The target was TsaE from a gammaproteobacterium, a protein that helps make the threonylcarbamoyladenosine modification of tRNA. The site lay mostly on its beta strands, and the binder was a helical miniprotein of 71 residues.

Target sequence: MAEQVKHAFFLADEEDTLAIGRAYAQCLKAPLVIFLEGDLGAGKTTFVRGVLQGLGASDIVVSPTYTLVEEYSTDDFVIHHLDLYRLTKPQDLEGLGFRDRVGQESVVFIEWPERAQSHLPEPDHRIQLSYRDEGRTLLIFSEGNSELDIVLR

Starting binder sequence: NEEELQKELHKLYKALKKGEDPSEAVRALFEVIFGEPPSDEQAKEIIKKIKEAKKRSGFNIYQIMEEVYNQ

A model of the two together, with the target as the first chain:
């Protein structure tokens, strides 16, 4: 019920963001809804790219900033990657087929969830990326009893 | 408070990158996460674990603090 911080990583560069994404991928089970929060350039799309690398996806990962939605098939489930930055109205979320994308075989990553948060389900994980002069951090919040064991190496 | 958590996390990261004494930042971040300050022994153990973890690429500061908190 109550959300807790579960992980807090210091990230030196983009490769660290990719590596966390690859490790996080090993914890994924459908269904999941994941919010990706953070300012532009904080590494949200890079994190998703890392996740897809960890799942062995062969497709070129394309930022969904303009298309709003990208979809990737994996052996175990479908990844939906939404970027709501350019969402005009929260109600337009339905036009993206959002309800059909949230299902038993789906893992949904949502960038800029605050643009439609009242129209979104509660996330299973919230991932906050922050970038300042000294570098990047990545926080993962989930419910206290969630199994989320991220191992680097 | 999430903003406070991010702020204290970045303060610790800055101290570590500059090679400065991380003690104050460690104590502040611990208190934000767990709602209470660490003991002197906990702070020393956290700093020791940070030094070991820095020898590797990327590390999970929350995991380090949680391990010490639950001892």
């Amino acid at each position: 019920m109550a959300e807790q911080v579960k992980h807090a990583f210091f990230l030196a560069d983009e490769e660290d963001t990719l590596a966390i994404g690859r490790a996080y991928a090993q914890c994924l089970k459908a269904p999941l809804v994941i919010f990706l929060e953070g300012d532009l350039g904080a590494g949200k799309t890079t994190f998703v790219r890392g996740v897809l690398q960890g799942l062995g996806a062969s497709d070129i990962v394309v930022s969904p900033t303009y298309t709003l939605v990208e979809e990737y098939s994996t052996d175990d489930f479908v990844i939906h990657h939404l970027d709501l930055y350019r969402l005009t109205k929260p109600q337009d979320l339905e036009g993206l087929g959002f309800r059909d994308r949230v299902g038993q075989e789906s893992v949904v990553f949502i960038e800029w969830p605050e643009r439609a948060q009242s129209h979104l389900p509660e996330p299973d994980h919230r991932i906050q990326l922050s970038y300042r002069d000294e570098g990047r951090t990545l926080l993962i919040f989930s419910e206290g009893n969630s199994e989320l064991d991220i191992v680097l190496r | 408070n999430e903003e406070e958590l991010q702020k204290e996390l970045h303060k610790l990261y800055k101290a570590l990158k500059k090679g400065e004494d991380p003690s104050e930042a460690v104590r502040a971040l611990f208190e934000v996460i767990f709602g209470e300050p660490p003991s002197d022994e906990q702070a020393k153990e956290i700093i020791k674990k940070i030094k070991e973890a820095k020898k590797r690429s990327g590390f999970n500061i929350y995991q380090i603090m949680e391990e010490v908190y639950n001892q």

The site took in the target's N-terminal strand from Val5 to Leu11, the strands and loop from Arg126 to Phe141, and a nearby helix bearing Asp16 and Ile20. The binder's first helix lay across the strands, while its loop at positions 57 to 60 and the start of its fourth helix met the N-terminal strand.

All structures and all changes in binding described here were computed, and none was checked by measurement. Each variant was built on the best design so far, the incumbent, and compared with it.

The first variant combined E2L and L9I, and computed binding fell sharply. The binder's Glu2 had formed a salt bridge with the target's Arg126 and a hydrogen bond to Gln128, while its Leu9 had rested against the target's Ala8, Phe10, Thr137 and Leu139. Leucine can make neither polar interaction, and isoleucine branches closer to the backbone than leucine does. The variant had no reliable docked structure, and either mutation could have been responsible.

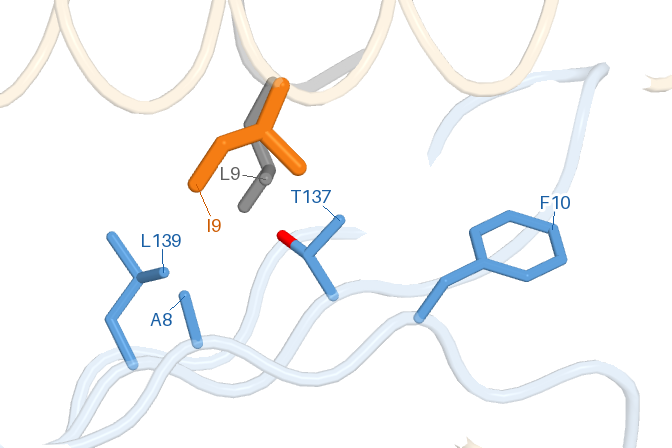
The L9I mutation near the target's Ala8, Phe10, Thr137 and Leu139, with the old side chain gray, the new one orange and target residues blue. In every panel, a dashed line is a polar contact in that particular model; the text goes by what most predictions agree on, which may be fewer bonds.

G58A with F59Q also sent computed binding far down. The binder's Gly58 had only grazed the target, but Phe59 had leaned on the target's Phe10 and shared a backbone hydrogen bond with it. Trading an aromatic ring for a polar amide plausibly weakened that packing, although the pair was not separated and the variant could not be placed with confidence.

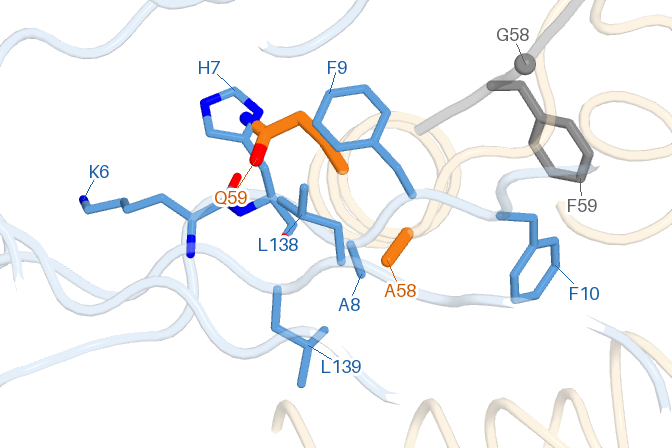
G58A and F59Q, laid onto the incumbent's pose, beside the target's Ala8, Phe9 and Phe10.

With N60Q alone, computed binding dropped steeply. The binder's Asn60 had hydrogen bonded to the target's His7 and the backbone of Ala8, while fitting against His7 and Phe9. Glutamine carries the same amide one carbon farther out, so the loss of a dependable binding pose suggested that reach mattered here.

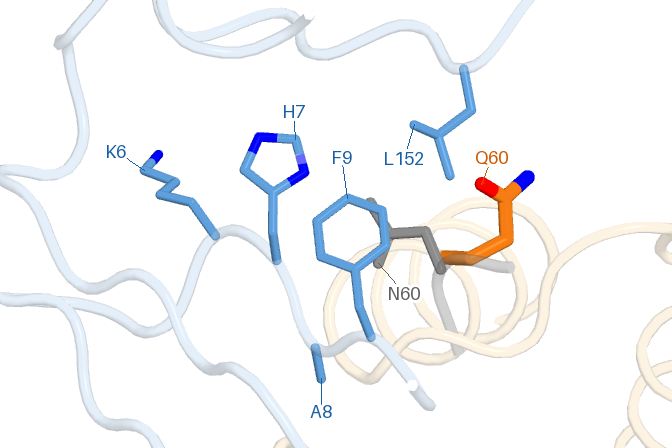
N60Q, laid onto the incumbent's pose, with the target's His7, Ala8 and Phe9.

K48E raised computed binding and became the incumbent. Position 48, in the binder's third helix, made no lasting contact with the target as either lysine or glutamate. Elsewhere, the binder's Tyr62 gained a backbone hydrogen bond with the target's Ala8, while the first helix lost some contacts with the target's Glu134 and Thr137. These shifts did not clearly explain the improvement.

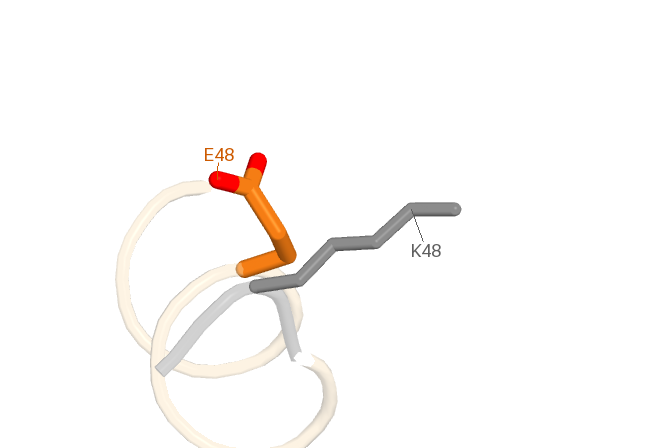
The K48E mutation, with no target residue near enough to be drawn.

Computed binding went down when Y13F and L16R were made together. The binder's Tyr13 had hydrogen bonded to the backbone of the target's Leu11 and touched Phe10, Leu11, Gly135 and Arg136. Phenylalanine, lacking the hydroxyl, lost that bond and lay against Phe10 and Glu134. The binder's Leu16 had also covered the target's Phe10, whereas arginine found no steady partner. Both losses were plausible causes, and the incumbent stayed.

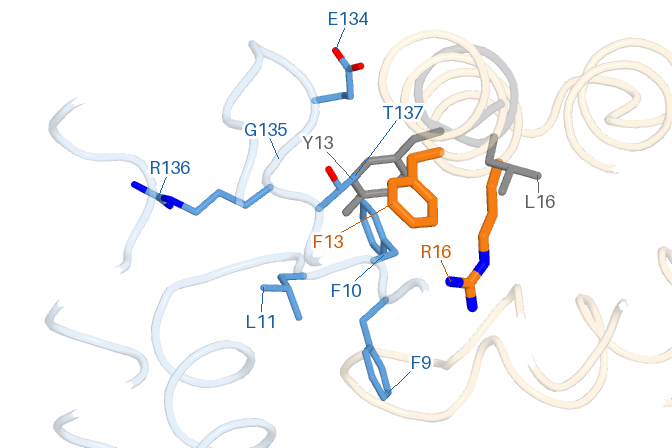
Y13F and L16R near the target's Phe10, Leu11, Glu134 and Gly135.

Next came G58L, and computed binding went up. The binder's Gly58 had offered only a backbone hydrogen bond to the target's Asp16. Leucine instead nestled against the target's Phe9, Asp16, Ile20 and Leu152, a largely hydrophobic patch that glycine had no side chain to fill. Burying it apparently outweighed the loss of the binder's Ser57 hydrogen bond to Asp16 and of the backbone bonds made by Phe59 and Tyr62. Leu58 was carried forward.

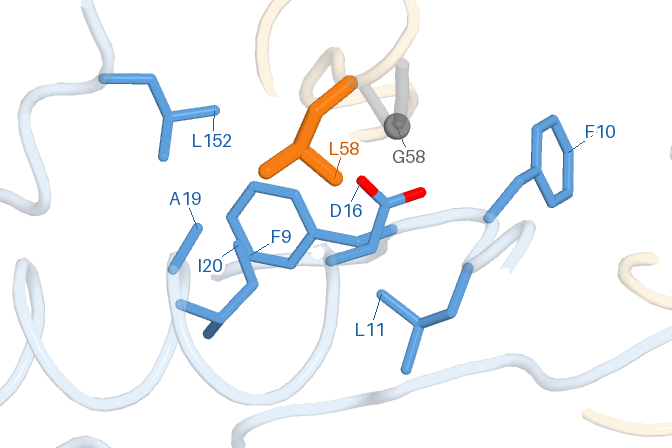
G58L among the target's Phe9, Asp16, Ile20 and Leu152.

N60D on this background brought a large fall in computed binding. The binder's Asn60 had still been bonded to the target's His7 and Ala8 backbone, and the variant gave no trustworthy complex to compare. Aspartate is about the same size as asparagine, but it is charged and cannot normally donate a hydrogen bond from its side chain. Whether either difference caused the fall was unclear.

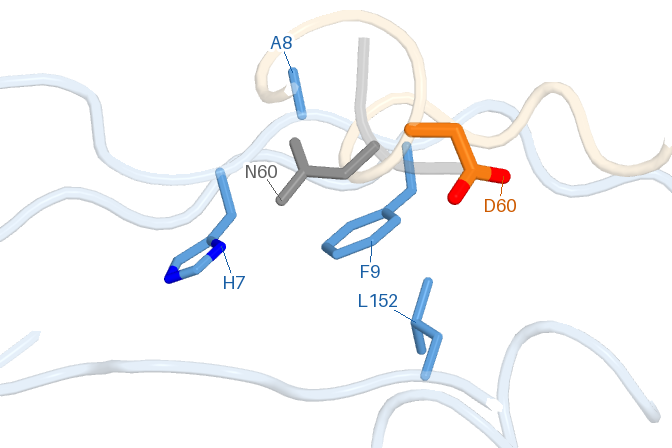
N60D, laid onto the incumbent's pose, next to the target's His7, Ala8 and Phe9.

The pair E2D and I61V increased computed binding and took over as incumbent. The binder's Asp2 kept the salt bridge with the target's Arg126 and the hydrogen bond to Gln128, and it now packed against Gln128 instead of Phe141. It remained near the target's Glu37 but was clear of the target's Glu3, which may have eased repulsion. Val61 preserved isoleucine's backbone bond with the target's Ala8 and its packing on Ala8 and Phe10. The binder's Gln6 also gained contacts with the target's Gln128 backbone and Ser130. Neither mutation could be credited separately.

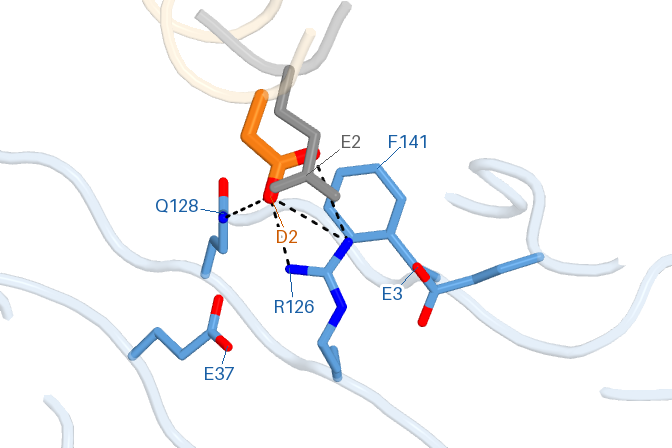
E2D with the target's Glu3, Glu37, Arg126, Gln128 and Phe141.

N60D was then tried on the new incumbent, and computed binding again went far down. As before, replacing the asparagine that bonded to the target's His7 and Ala8 left no credible pose. The shorter side chains at binder positions 2 and 61 had not made the swap tolerable.

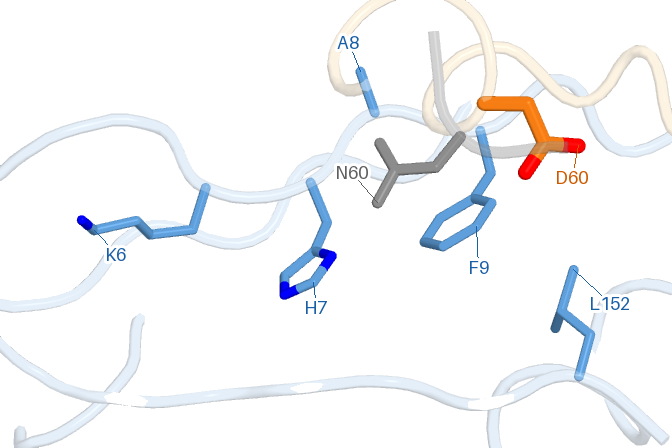
N60D, laid onto the incumbent's pose, alongside the target's Lys6, His7, Ala8 and Phe9.

D2T lowered computed binding. Threonine kept the hydrogen bond to the target's Gln128 and touched Gln128 and Phe141, but as a neutral residue it could not form the salt bridge with Arg126. It also removed the like-charge pairing with the target's Glu37, so the net loss suggested that the salt bridge was worth more than that repulsion cost. Asp2 stayed.

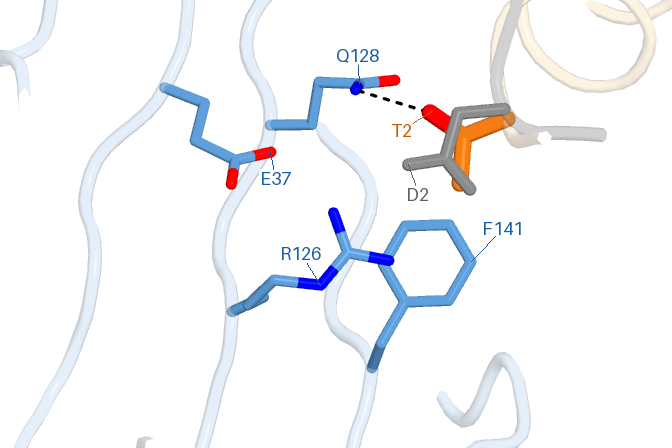
D2T near the target's Glu37, Arg126, Gln128 and Phe141.

Y62A left computed binding about where it was. The binder's Tyr62 had stretched along the target from Val5 to Ala8 and hydrogen bonded to the Val5 backbone. Alanine reached only His7 and Ala8, and the neighboring Val61 lost its packing on Ala8. Despite its broad footprint, the tyrosine ring seemed to contribute little. With nothing gained, the incumbent kept it.

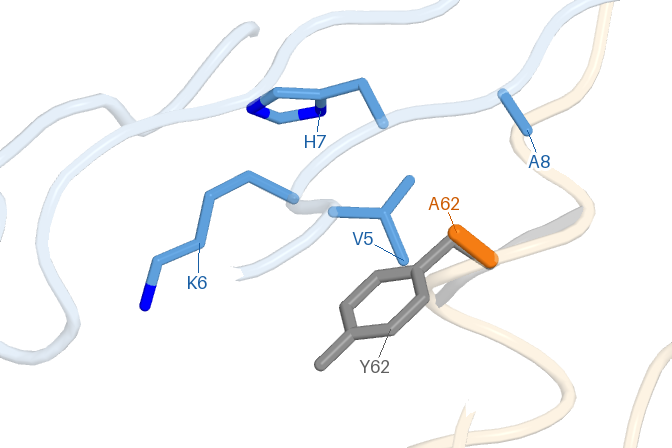
Y62A beside the target's Val5, Lys6, His7 and Ala8.

Combining L9I with K17D drove computed binding down sharply. Where the binder's Leu9 had touched the target's Ala8, Phe10, Thr137 and Leu139, isoleucine touched only Thr137. The binder's Lys17 had lain against the target's Glu134 and bonded to its backbone, while the shorter, negative aspartate made no sustained contact. The binder's His10 also lost its bond to the target's Ser130, and a new salt bridge from the binder's Lys14 to the target's Asp133 did not compensate. Both mutations probably loosened the first helix's hold.

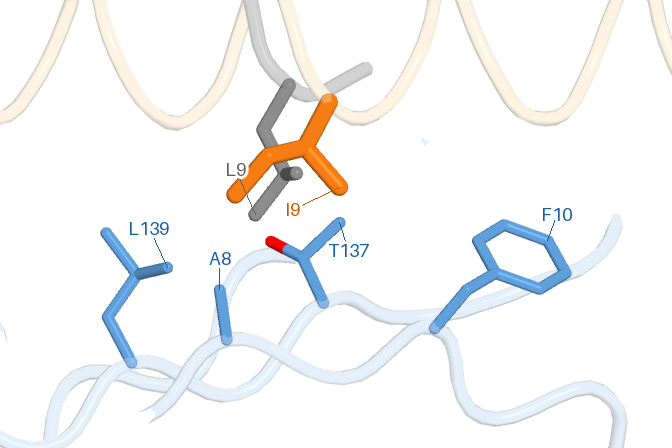
L9I with the target's Ala8, Phe10, Thr137 and Leu139.

A15V together with N60D moved computed binding up, and both were carried forward. The binder's Asp60 made the same contacts as asparagine had, bonding to the target's His7 and Ala8 backbone and packing on His7 and Phe9. Position 15 had no steady contact with the target before or after. Since N60D alone had done badly on this same incumbent, Val15 evidently changed the result, perhaps through the binder's internal packing. The contacts did not show how, and A15V was never tested alone.

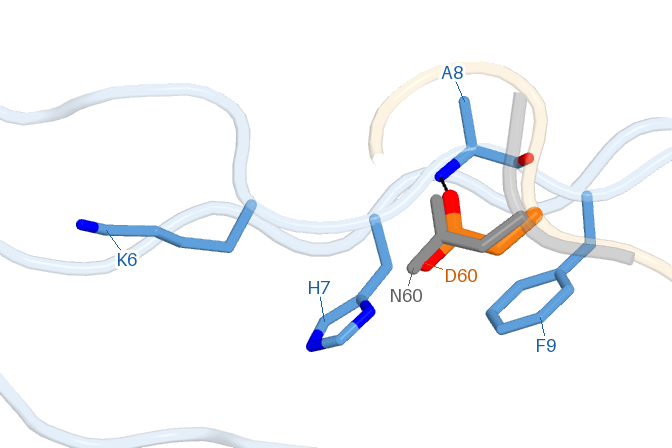
N60D near the target's Lys6, His7, Ala8 and Phe9.

For L9F with Y62A, computed binding declined steeply. The variant replaced both the leucine seated among the target's Ala8, Phe10, Thr137 and Leu139 and the tyrosine lying along its N-terminal strand, and no convincing complex emerged. Because Y62A had earlier been about neutral, the phenylalanine was the likelier cause.

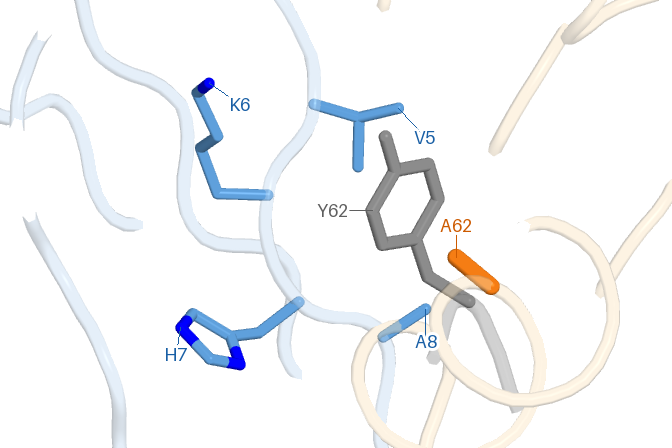
Y62A, laid onto the incumbent's pose, along the target's Val5, Lys6, His7 and Ala8.

L9F by itself produced a large drop in computed binding as well. This single mutation was enough to leave the binder without a well-defined position on the target. Phenylalanine is hydrophobic like leucine, but its rigid ring was probably too bulky for the space between the binder's first helix and the target's strands.

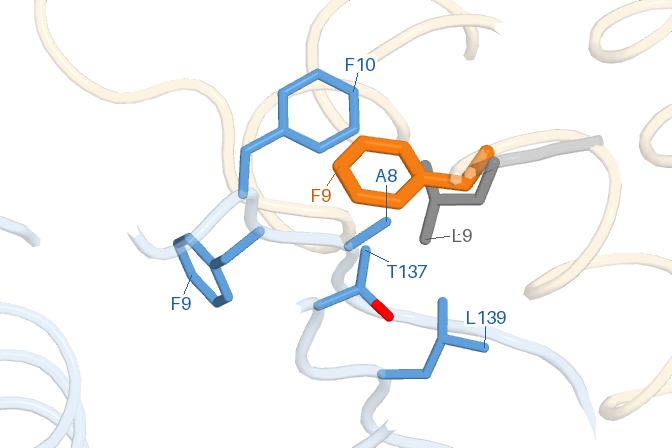
L9F, laid onto the incumbent's pose, among the target's Ala8, Phe10, Thr137 and Leu139.

When L9F was paired with K11E, computed binding again ended far below the incumbent's. The binder's Lys11 had no regular partner on the target, and reversing its charge did not restore a reliable pose. The loss of Leu9's fit was sufficient to account for the result, so little was learned about position 11.

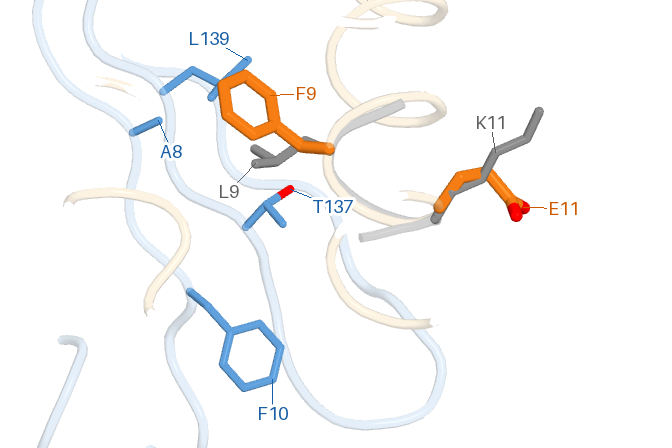
L9F and K11E, with the target's Ala8, Phe10, Thr137 and Leu139.

H10S plus D60Q cut computed binding heavily. The binder's His10 had hydrogen bonded to the target's Ser130 and Thr137 and packed against them and against Tyr131, Arg132 and Arg136. Serine is too small to cover that surface. Glutamine at binder position 60 again lengthened the side chain facing the target's His7 and Ala8. The variant's placement was uncertain, and since Gln60 had already fared badly alone, the cost of losing His10 remained unknown.

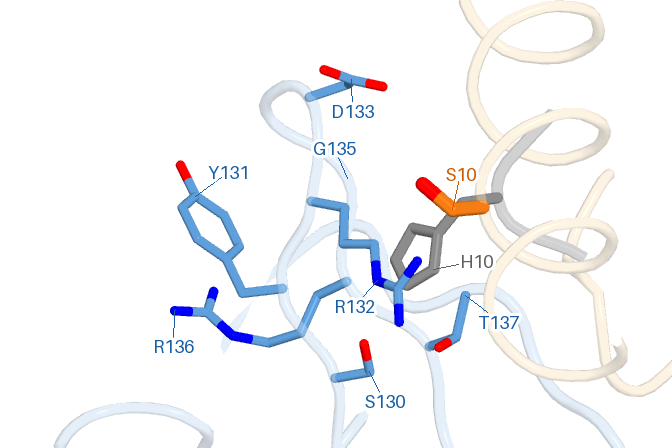
H10S, laid onto the incumbent's pose, near the target's Ser130, Tyr131, Arg132, Arg136 and Thr137.

With E3R and L9I, computed binding went down by a wide margin. The binder's Glu3 had only brushed the target's Arg132, and arginine there would put two positive charges near each other. Isoleucine once more replaced the well-seated Leu9, and no dependable pose was found. L9I was never tried alone, but its poor showing with different partners pointed to it as the common problem.

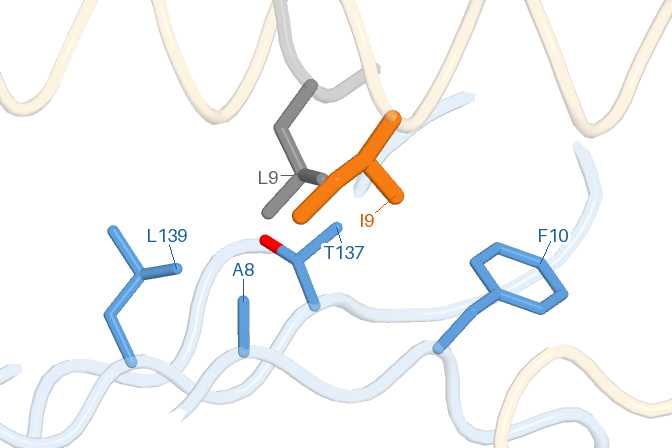
L9I beside the target's Ala8, Phe10, Thr137 and Leu139.

The best design overall was the incumbent carrying E2D, A15V, K48E, G58L, N60D and I61V. Its computed binding was far above that of the starting design, and its interface was predicted with confidence.

Final binder sequence: NDEELQKELHKLYKVLKKGEDPSEAVRALFEVIFGEPPSDEQAKEIIEKIKEAKKRSLFDVYQIMEEVYNQ

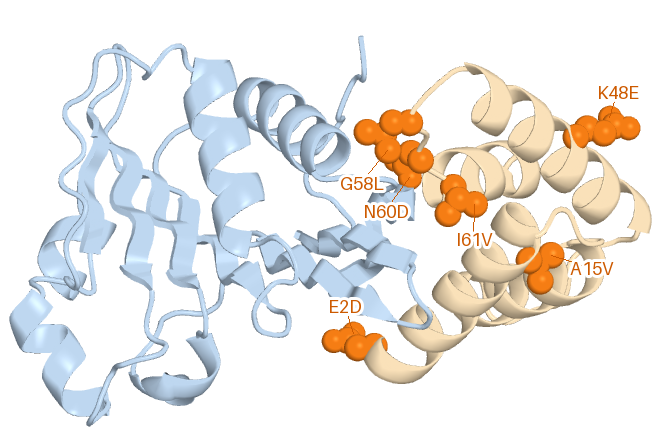
The whole final complex, with the target pale blue, the binder pale orange and the side chains that differ from the start as orange spheres.

The predictions favored a binder that covered the target's hydrophobic surface with closely fitting side chains. Binder position 9 called for leucine against the target's Ala8, Phe10, Thr137 and Leu139, and position 58 gained from a leucine reaching the target's Phe9, Ile20 and Leu152. The binder's Leu12, Tyr13, Leu16, Phe59 and Val61 gathered around the target's Phe10, with Val61 also bonding to the Ala8 backbone.

Among the polar contacts, the predictions favored an acidic residue at binder position 2, facing the target's Arg126. Position 60 suited a short polar side chain against the target's His7 and Ala8, either asparagine or, only in company with Val15, aspartate. The binder's Gln6, His10 and Lys17 supplied hydrogen bonds to the target's Gln128, Ser130, Thr137 and Glu134, though their individual worth was not isolated. Glu48 helped without touching the target, while the Tyr62 ring appeared dispensable.

The changes to avoid, by the same predictions, were phenylalanine and probably isoleucine at position 9, glutamine at position 60, and loss of the negative charge at position 2. On the weaker evidence of paired mutations, polar or charged replacements for Leu16 and Phe59 were also disfavored.